Biochemist: The target is a bacterial Fe2OG dioxygenase domain-containing protein: MASALSACGRGRSLAERLAEAEVFSRPPDQLIVHEYEPGQGISAHVDAPAFGSVIASLSLGSAVEVELRWRELRVQRLIAPGSLLILSGLARSRFTHAIPARKSDPLPEGGRQQRGRRVSLTFRTVTR

The starting nanobody, numbered sequentially along its chain, is: QVQLQESGGGLVQPGGSLRLSCAASGRTSKIDVMGWFRQAPGKGREFVASINWLLDSTDYTDSVKGRFTISRDNAKNTMYLQMNNLKPEDTATYYCARAEDSSAYFTESTVDHWGQGTQVTVSS

Computed backbone of the complex, before any changes:
């Protein structure tokens, strides 16, 4: 109920808010919770098409770098804690996404940020 | 296009209060991050506060925690900064800012739209 989902249990769920904000055309009906320790990542992949055209991931706890790749294009984003990552269009359908297996990430200003425990809440729509 | 218009700046005595407003026109994203930066004469522009429009989560620079409150009114497409217990070191031009990328830290480099700025002067 806490922090990054400030919408608390008294109001509309985050799934409903995502649909109202038109991130999804209808409230997402699947939620996947992943927990990461420093050093843990996830290999490059594209989520199966059965999970619809949009994926939204809420990050809790710690920052982490996500890497998106398609052909020779490589995009790196430092994902802030308490933030929402939206994968749609080519980012959802063509780019792979990964979290490098390492304990720290480069900062935009220089230097590195150590990873802590991270939880992601990933919302998807299951297609029929 | 997104256009940002600040208002509410002025001259105030130490310990006083001001409320800044930022009206955002042409804004279609409901998942962006908005916030405030400030720039004192001869200094760089620094982060003050931010709010994630969808999540309603907020962040503040340490020097304003407990004194400043950022909020938004979704129906009016307007963001506010309530500034209490103002100090001379709060004197600056305050800029409304917006970043479309809701996954990144809210920094000067991730901001994609800026207002023209409103002057806040804290002086006896």
């Amino acid at each position: 109920m806490a922090s990054a989902l400030s919408a608390c249990g008294r109001g509309r769920s985050l799934a409903e808010r995502l649909a109202e904000a038109e991130v999804f055309s209808r409230p997402p009906d699947q939620l996947i919770v992943h927990e990461y320790e420093p050093g843990q990542g996830i290999s490059a992949h594209v989520d199966a098409p059965a999970f619809g055209s949009v994926i939204a991931s809420l990050s809790l706890g710690s920052a982490v770098e996500v890497e998106l790749r398609w052909r020779e294009l490589r995009v790196q984003r430092l994902i802030a804690p308490g933030s929402l990552l939206i994968l749609s269009g080519l980012a959802r359908s063509r780019f792979t996404h990964a979290i490098p297996a390492r304990k720290s990430d480069p900062l935009p200003e220089g230097g590195r940020q150590q990873r802590g425990r991270r939880v992601s809440l990933t919302f998807r729509t299951v297609t029929r | 296009q997104v256009q940002l218009q600040e208002s509410g700046g002025g001259l105030v005595q130490p310990g006083g209060s001001l409320r800044l407003s930022c009206a955002a026109s042409g804004r279609t994203s409901k998942i962006d991050v908005m916030g405030w930066f400030r720039q004192a004469p001869g200094k760089g522009r620094e982060f003050v506060a931010s709010i994630n429009w969808l999540l309603d989560s907020t962040d503040y620079t340490d020097s304003v925690k407990g004194r400043f409150t950022i909020s938004r009114d979704n129906a009016k497409n307007t963001m506010y900064l309530q500034m209490n217990n103002l100090k001379p070191e709060d004197t600056a031009t305050y800029y409304c800012a917006r970043a479309e990328d809701s996954s990144a830290y809210f920094t000067e480099s991730t901001v994609d739209h800026w207002g023209q700025g409103t002057q806040v002067t804290v002086s006896s």

Structural biologist: All structures and binding effects here are computed, not measured.

Biochemist: Would S102T, in the binder's CDR3, be a gain or a loss for binding?

Structural biologist: A large predicted loss. S102 hydrogen-bonds to the backbone of target L84 through both its backbone and its hydroxyl, whereas the variant has no dependable binding mode. Threonine keeps the hydroxyl and only adds a methyl, so the contacts leave this unexplained.

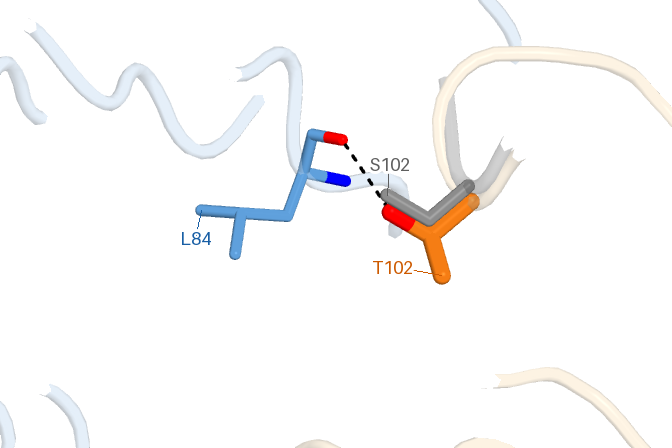
S102T beside target L84, with the old side chain gray, the new one orange and target residues blue. The close-ups each come from a single predicted structure, whose polar contacts are dashed; only those that persist from model to model count as bonds in the text.

Biochemist: What do D56S, S102G and S103A together do to binding?

Structural biologist: They weaken predicted binding sharply, leaving the placement uncertain. D56, in CDR2, has no stable contact to lose, but the serines bond to the target strand around L84, and S103 also bonds to target A80. Removing their hydroxyls may undermine that pairing, though no edit is isolated.

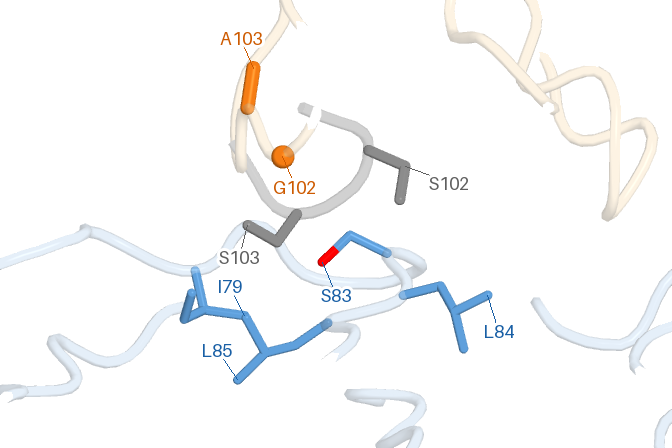
S102G and S103A, overlaid on the earlier pose, near target I79, S83, L84 and L85.

Biochemist: Could S29R, in CDR1, cost the binder some of its grip?

Structural biologist: No, the modelled grip tightens, and R29 is carried forward. Serine makes no lasting contact, while the longer arginine grazes target A21, E22 and V23. Its positive charge might suit the acidic E22, but such light contact explains little.

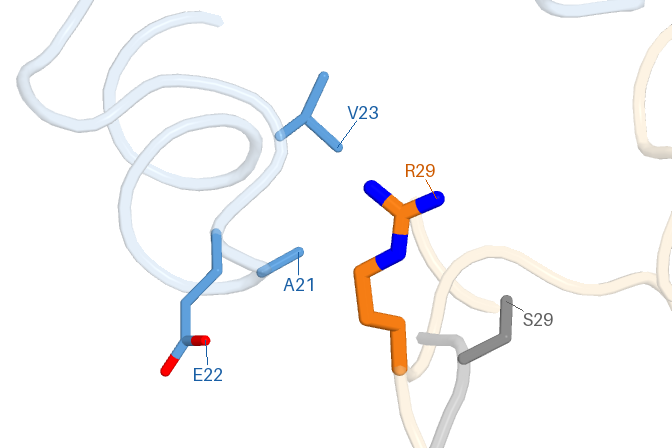
S29R near target A21, E22 and V23.

Biochemist: Rate L54I, S102G and Y105E as a combined modification.

Structural biologist: Very harmful, most likely, with no reliable pose predicted. In the best design so far, L54 in CDR2 rests on the target helix at R17 and L18, and Y105 in CDR3 covers target A63, L78, A80 and P81. Glutamate seems ill suited to that nonpolar patch, but losing the S102 hydroxyl or reshaping L54 could matter too.

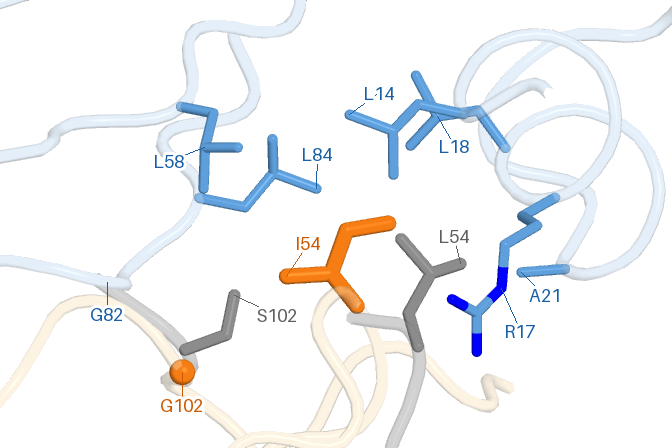
L54I and S102G near target R17, L18, L58 and L84.

Biochemist: How does Y105R alone change binding?

Structural biologist: It erodes predicted binding. Arginine forms a salt bridge with target E109 but gives up tyrosine's nonpolar packing and its hydrogen bond to target Q113. The binder's S103 also loses its backbone bond to target S83. The charge pair apparently cannot repay that.

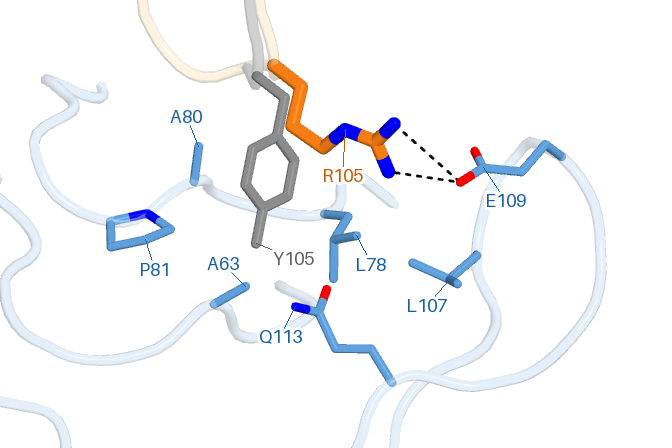
Y105R among target A63, L78, A80, P81, E109 and Q113.

Biochemist: Is L54Y an upgrade?

Structural biologist: No, a steep predicted downgrade. Leucine lies against target R17 and L18, while with tyrosine the binder finds no convincing position. The large, rigid ring may not fit beside that helix.

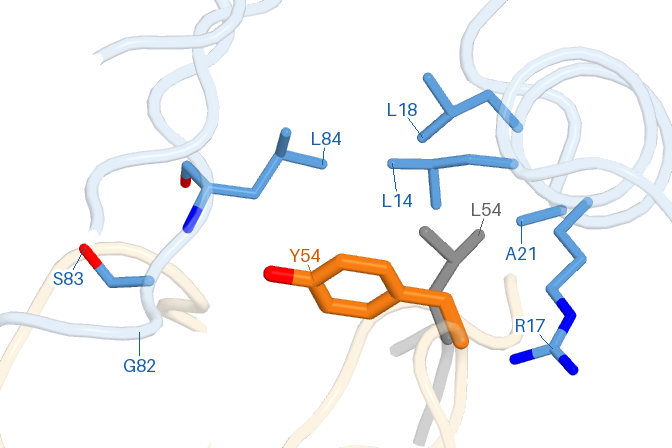
L54Y near target L14, R17, L18 and L84.

Biochemist: Would V33P, L54V and S102T together be a gain or a loss?

Structural biologist: A predicted gain, and all three are kept. Residue 54 trades target R17 and L18 for the hydrophobic strand residues L58 and L84. The binder's W53 now packs and hydrogen-bonds with target R17, and its I31 meets target V23. T102 retains serine's bonds and adds packing on L84. P33, in CDR1, has no persistent contact, like the valine it replaces. Since S102T alone fares badly, its effect seems to depend on context, but no single edit can take the credit.

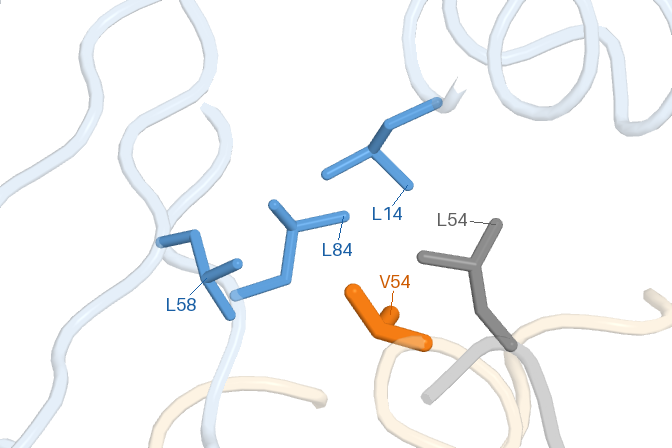
L54V near target L14, L58 and L84, with the old binder overlaid on the new pose.

Biochemist: What do R29Y, I31L and L55N do to binding?

Structural biologist: They weaken it greatly in the prediction. R29 has no firm contact by now, and tyrosine only skims target A21. Residue 31 shifts from target V23 to A21, and polar N55 gives up leucine's hold on target L58. The binder also loses W53's packing on A21 and a salt bridge from D56 to target R17. Lost hydrophobic contact is a plausible cause, though the edits cannot be separated.

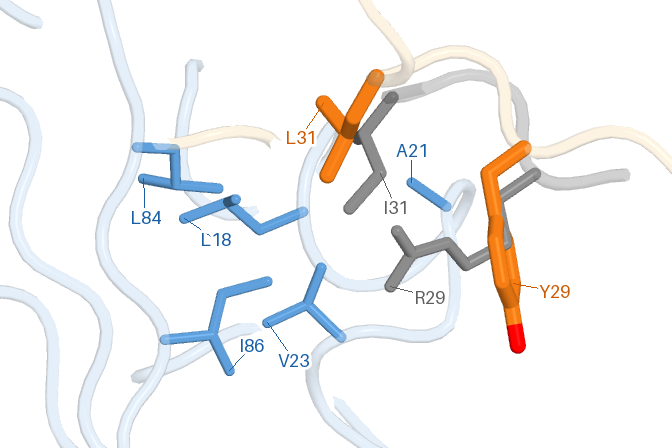
I31L and R29Y near target L18, A21 and V23.

Biochemist: Could I31Y, T102L and Y105I cost the binder some grip?

Structural biologist: Yes, the modelled grip loosens drastically, and no clear pose emerges. Leucine lacks the hydroxyl that bonds to target L84, isoleucine cannot bond to target Q113 as Y105 does, and Y31 brings bulk where isoleucine meets target V23. Any of these could contribute.

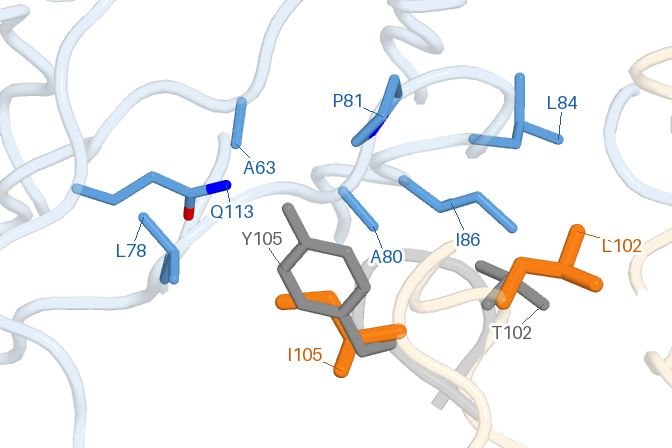
Y105I and T102L, overlaid on the earlier pose, near target L78, A80, L84 and Q113.

Biochemist: Rate S103M as a modification.

Structural biologist: Harmful, the prediction suggests. Methionine keeps serine's packing on target I79 and L85 and reaches R77, but of the backbone bonds to target A80, S83 and L84, only that to A80 survives. The binder's I31 gains packing, while W53, V54 and Y105 each lose some. The longer side chain may push the loop off the strand.

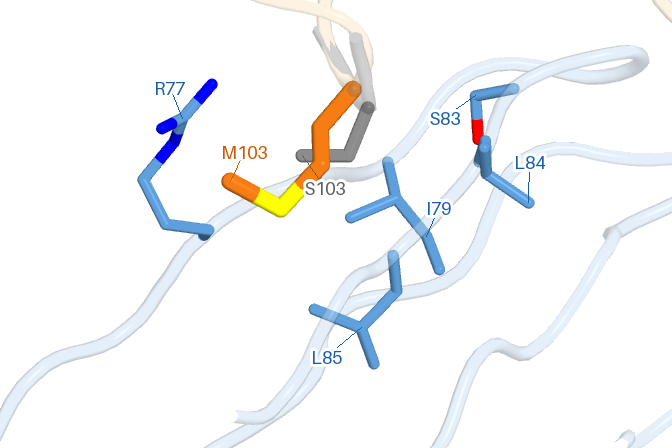
S103M near target R77, I79, S83, L84 and L85.

Biochemist: How does S103G change binding?

Structural biologist: It erodes computed binding severely. Glycine keeps the backbone bonds to target A80 and S83, but loses the one to L84 and the packing on I79 and L85. Taken with methionine, this suggests the site wants a small side chain, yet does need one.

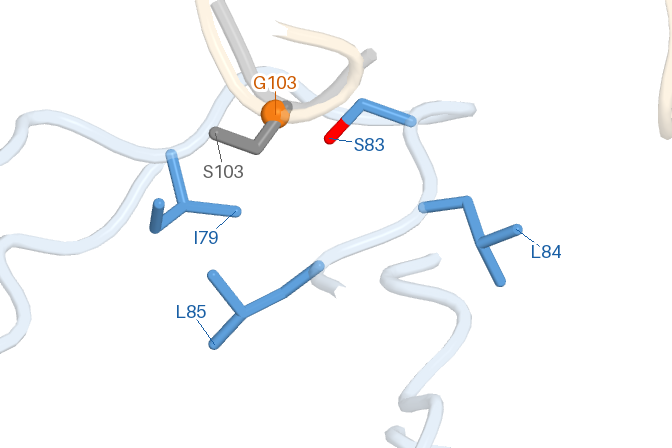
S103G near target I79, S83, L84 and L85.

Biochemist: Is D101S, in CDR3, an upgrade?

Structural biologist: No, a major predicted downgrade, without a trustworthy pose. D101 only brushes target R77 in the best design so far, though they form a salt bridge in the starting design. Charge attraction may still matter, but that faint contact hardly explains so large a drop.

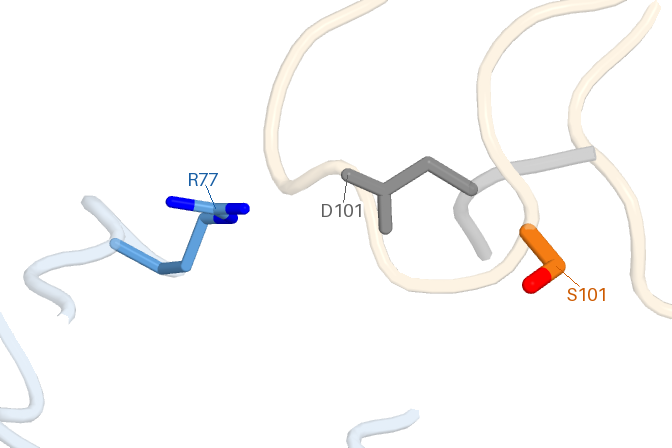
D101S beside target R77.

Biochemist: Would R29G, S103G and A104S be a gain or a loss?

Structural biologist: A heavy predicted loss, with the binder's placement unresolved. R29 has no regular partner, and A104 only lightly touches target L78 and A80. S103G removes the side chain that meets target I79 and L85, and is very damaging alone, so it may be enough to explain this.

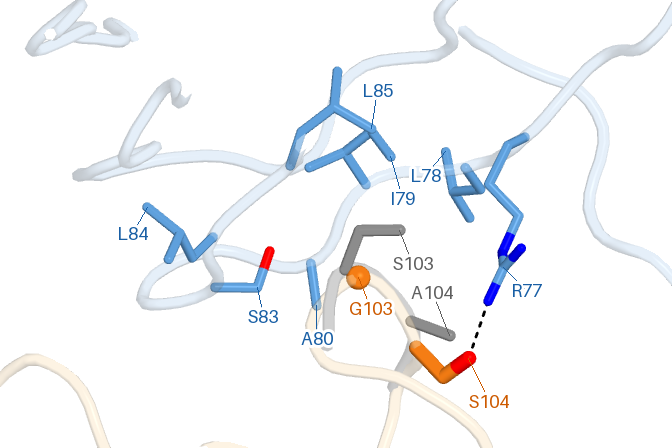
S103G and A104S near target L78, I79, A80 and L85.

Biochemist: What do W53Y, L55Q and D101L do to binding?

Structural biologist: They weaken modelled binding greatly, and no credible pose remains. Tyrosine offers less surface than W53 spreads over target R17, L18 and A21, and glutamine puts a polar group where L55 meets target L58. The group also removes the charge at 101, near target R77, so the blame cannot be assigned.

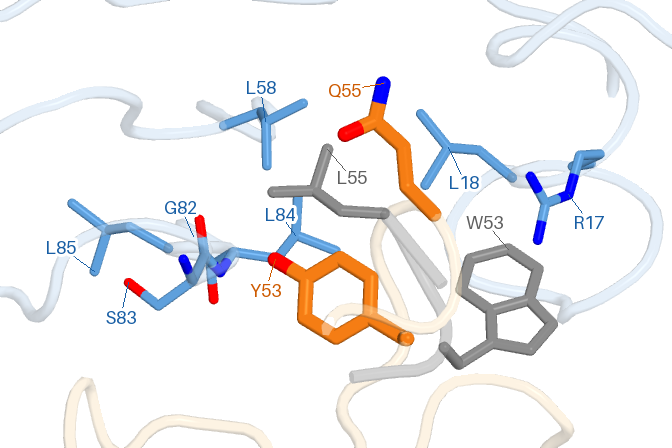
W53Y and L55Q, overlaid on the earlier pose, near target R17, L18 and L58.

Biochemist: Could D101G, S103Q and A104V cost the binder some grip?

Structural biologist: Yes, the predicted grip loosens a great deal, with no settled pose. The acid near target R77 disappears, and larger side chains arrive where CDR3 runs close to target L78, I79 and A80. Lost charge and crowding both fit earlier rounds, but remain inferences.

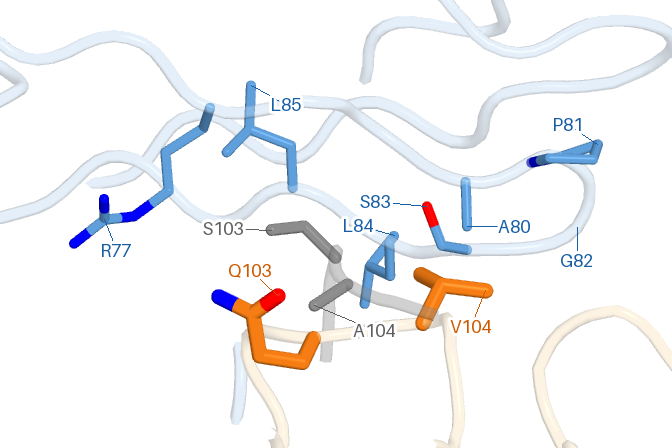
S103Q and A104V, overlaid on the earlier pose, near target R77, A80, S83 and L85.

Biochemist: Rate Y105L as a modification.

Structural biologist: Harmful, by the prediction. Leucine retains only target A80, dropping A63, L78, P81 and the Q113 bond. The binder's V54 also leaves target L58 and L84, and D56 loses its salt bridge to target R17. Hydrophobicity alone seems insufficient without tyrosine's broad ring and hydroxyl.

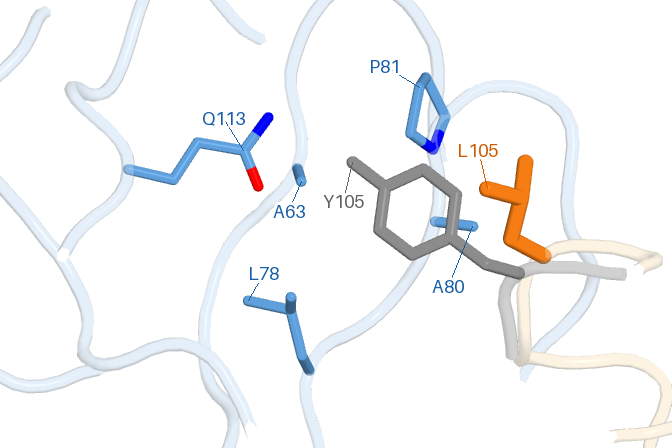
Y105L among target A63, L78, A80, P81 and Q113.

Biochemist: How does I31V change binding?

Structural biologist: It leaves predicted binding about as is, so I31 stays. Both side chains rest on target V23, which suggests that isoleucine's extra carbon adds little.

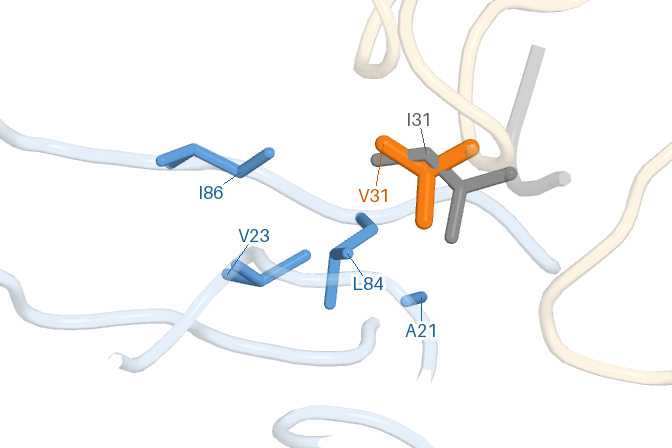
I31V near target A21, V23, L84 and I86.

Biochemist: Is N52Y, in CDR2, an upgrade?

Structural biologist: Yes, a predicted upgrade, and it is kept. Asparagine scarcely reaches target G82 and S83, while tyrosine packs against both and A80. Glycine's lack of a side chain probably lets the ring lie close. The binder's S57 gains packing on G82, T102 packs on target I86, and T107 hydrogen-bonds to target E109. These gains apparently outweigh losing the W53 hydrogen bond and D56 salt bridge to target R17, plus T102's backbone pairing with L84.

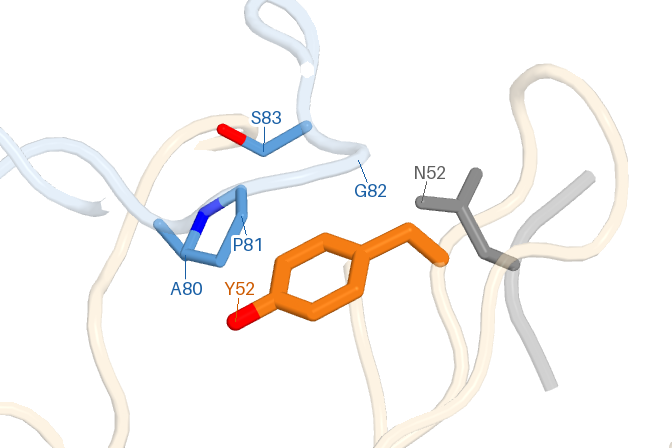
N52Y near target A80, P81, G82 and S83.

Biochemist: Which design comes out best overall?

Structural biologist: The one carrying S29R, V33P, N52Y, L54V and S102T. It is predicted to bind far better than the start, with a confidently modelled interface.

Its sequence is: QVQLQESGGGLVQPGGSLRLSCAASGRTRKIDPMGWFRQAPGKGREFVASIYWVLDSTDYTDSVKGRFTISRDNAKNTMYLQMNNLKPEDTATYYCARAEDTSAYFTESTVDHWGQGTQVTVSS

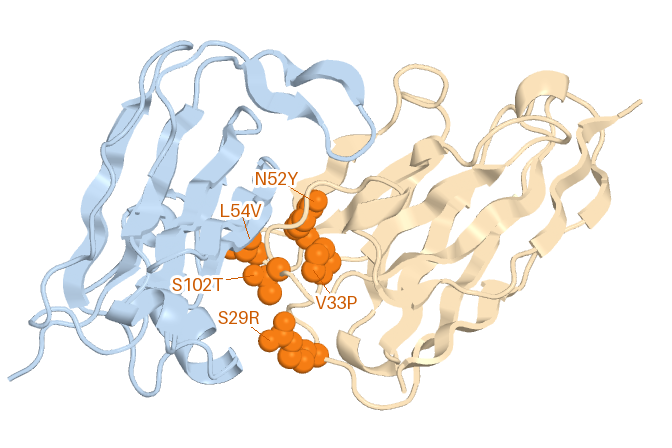
The final complex, target pale blue and binder pale orange, with side chains that differ from the start as orange spheres.

Biochemist: What does this target want from a binder?

Structural biologist: The predictions favor a CDR3 fitted closely to the target's strands. That means an acid at 101, a hydroxyl at 102 for the backbone of target L84, a small serine at 103 against target I79 and L85, and tyrosine at 105 to cover target A63, L78 and A80 and bond to Q113. Binder residues 107 to 109 add hydrogen bonds to target E109.

In CDR2 they favor aromatic rings at 52, over target G82, and 53, against the helix at R17, L18 and A21, then compact hydrophobic residues at 54 and 55 around target L58. In CDR1, isoleucine or valine at 31 suits target V23, and arginine at 29 is preferred to serine for unclear reasons. Valine at 54 and threonine at 102 are supported only together with P33.

They argue against tyrosine at 54, removing the charge at 101, glycine or a long side chain at 103, and trading the ring at 105 for a charged or aliphatic side chain.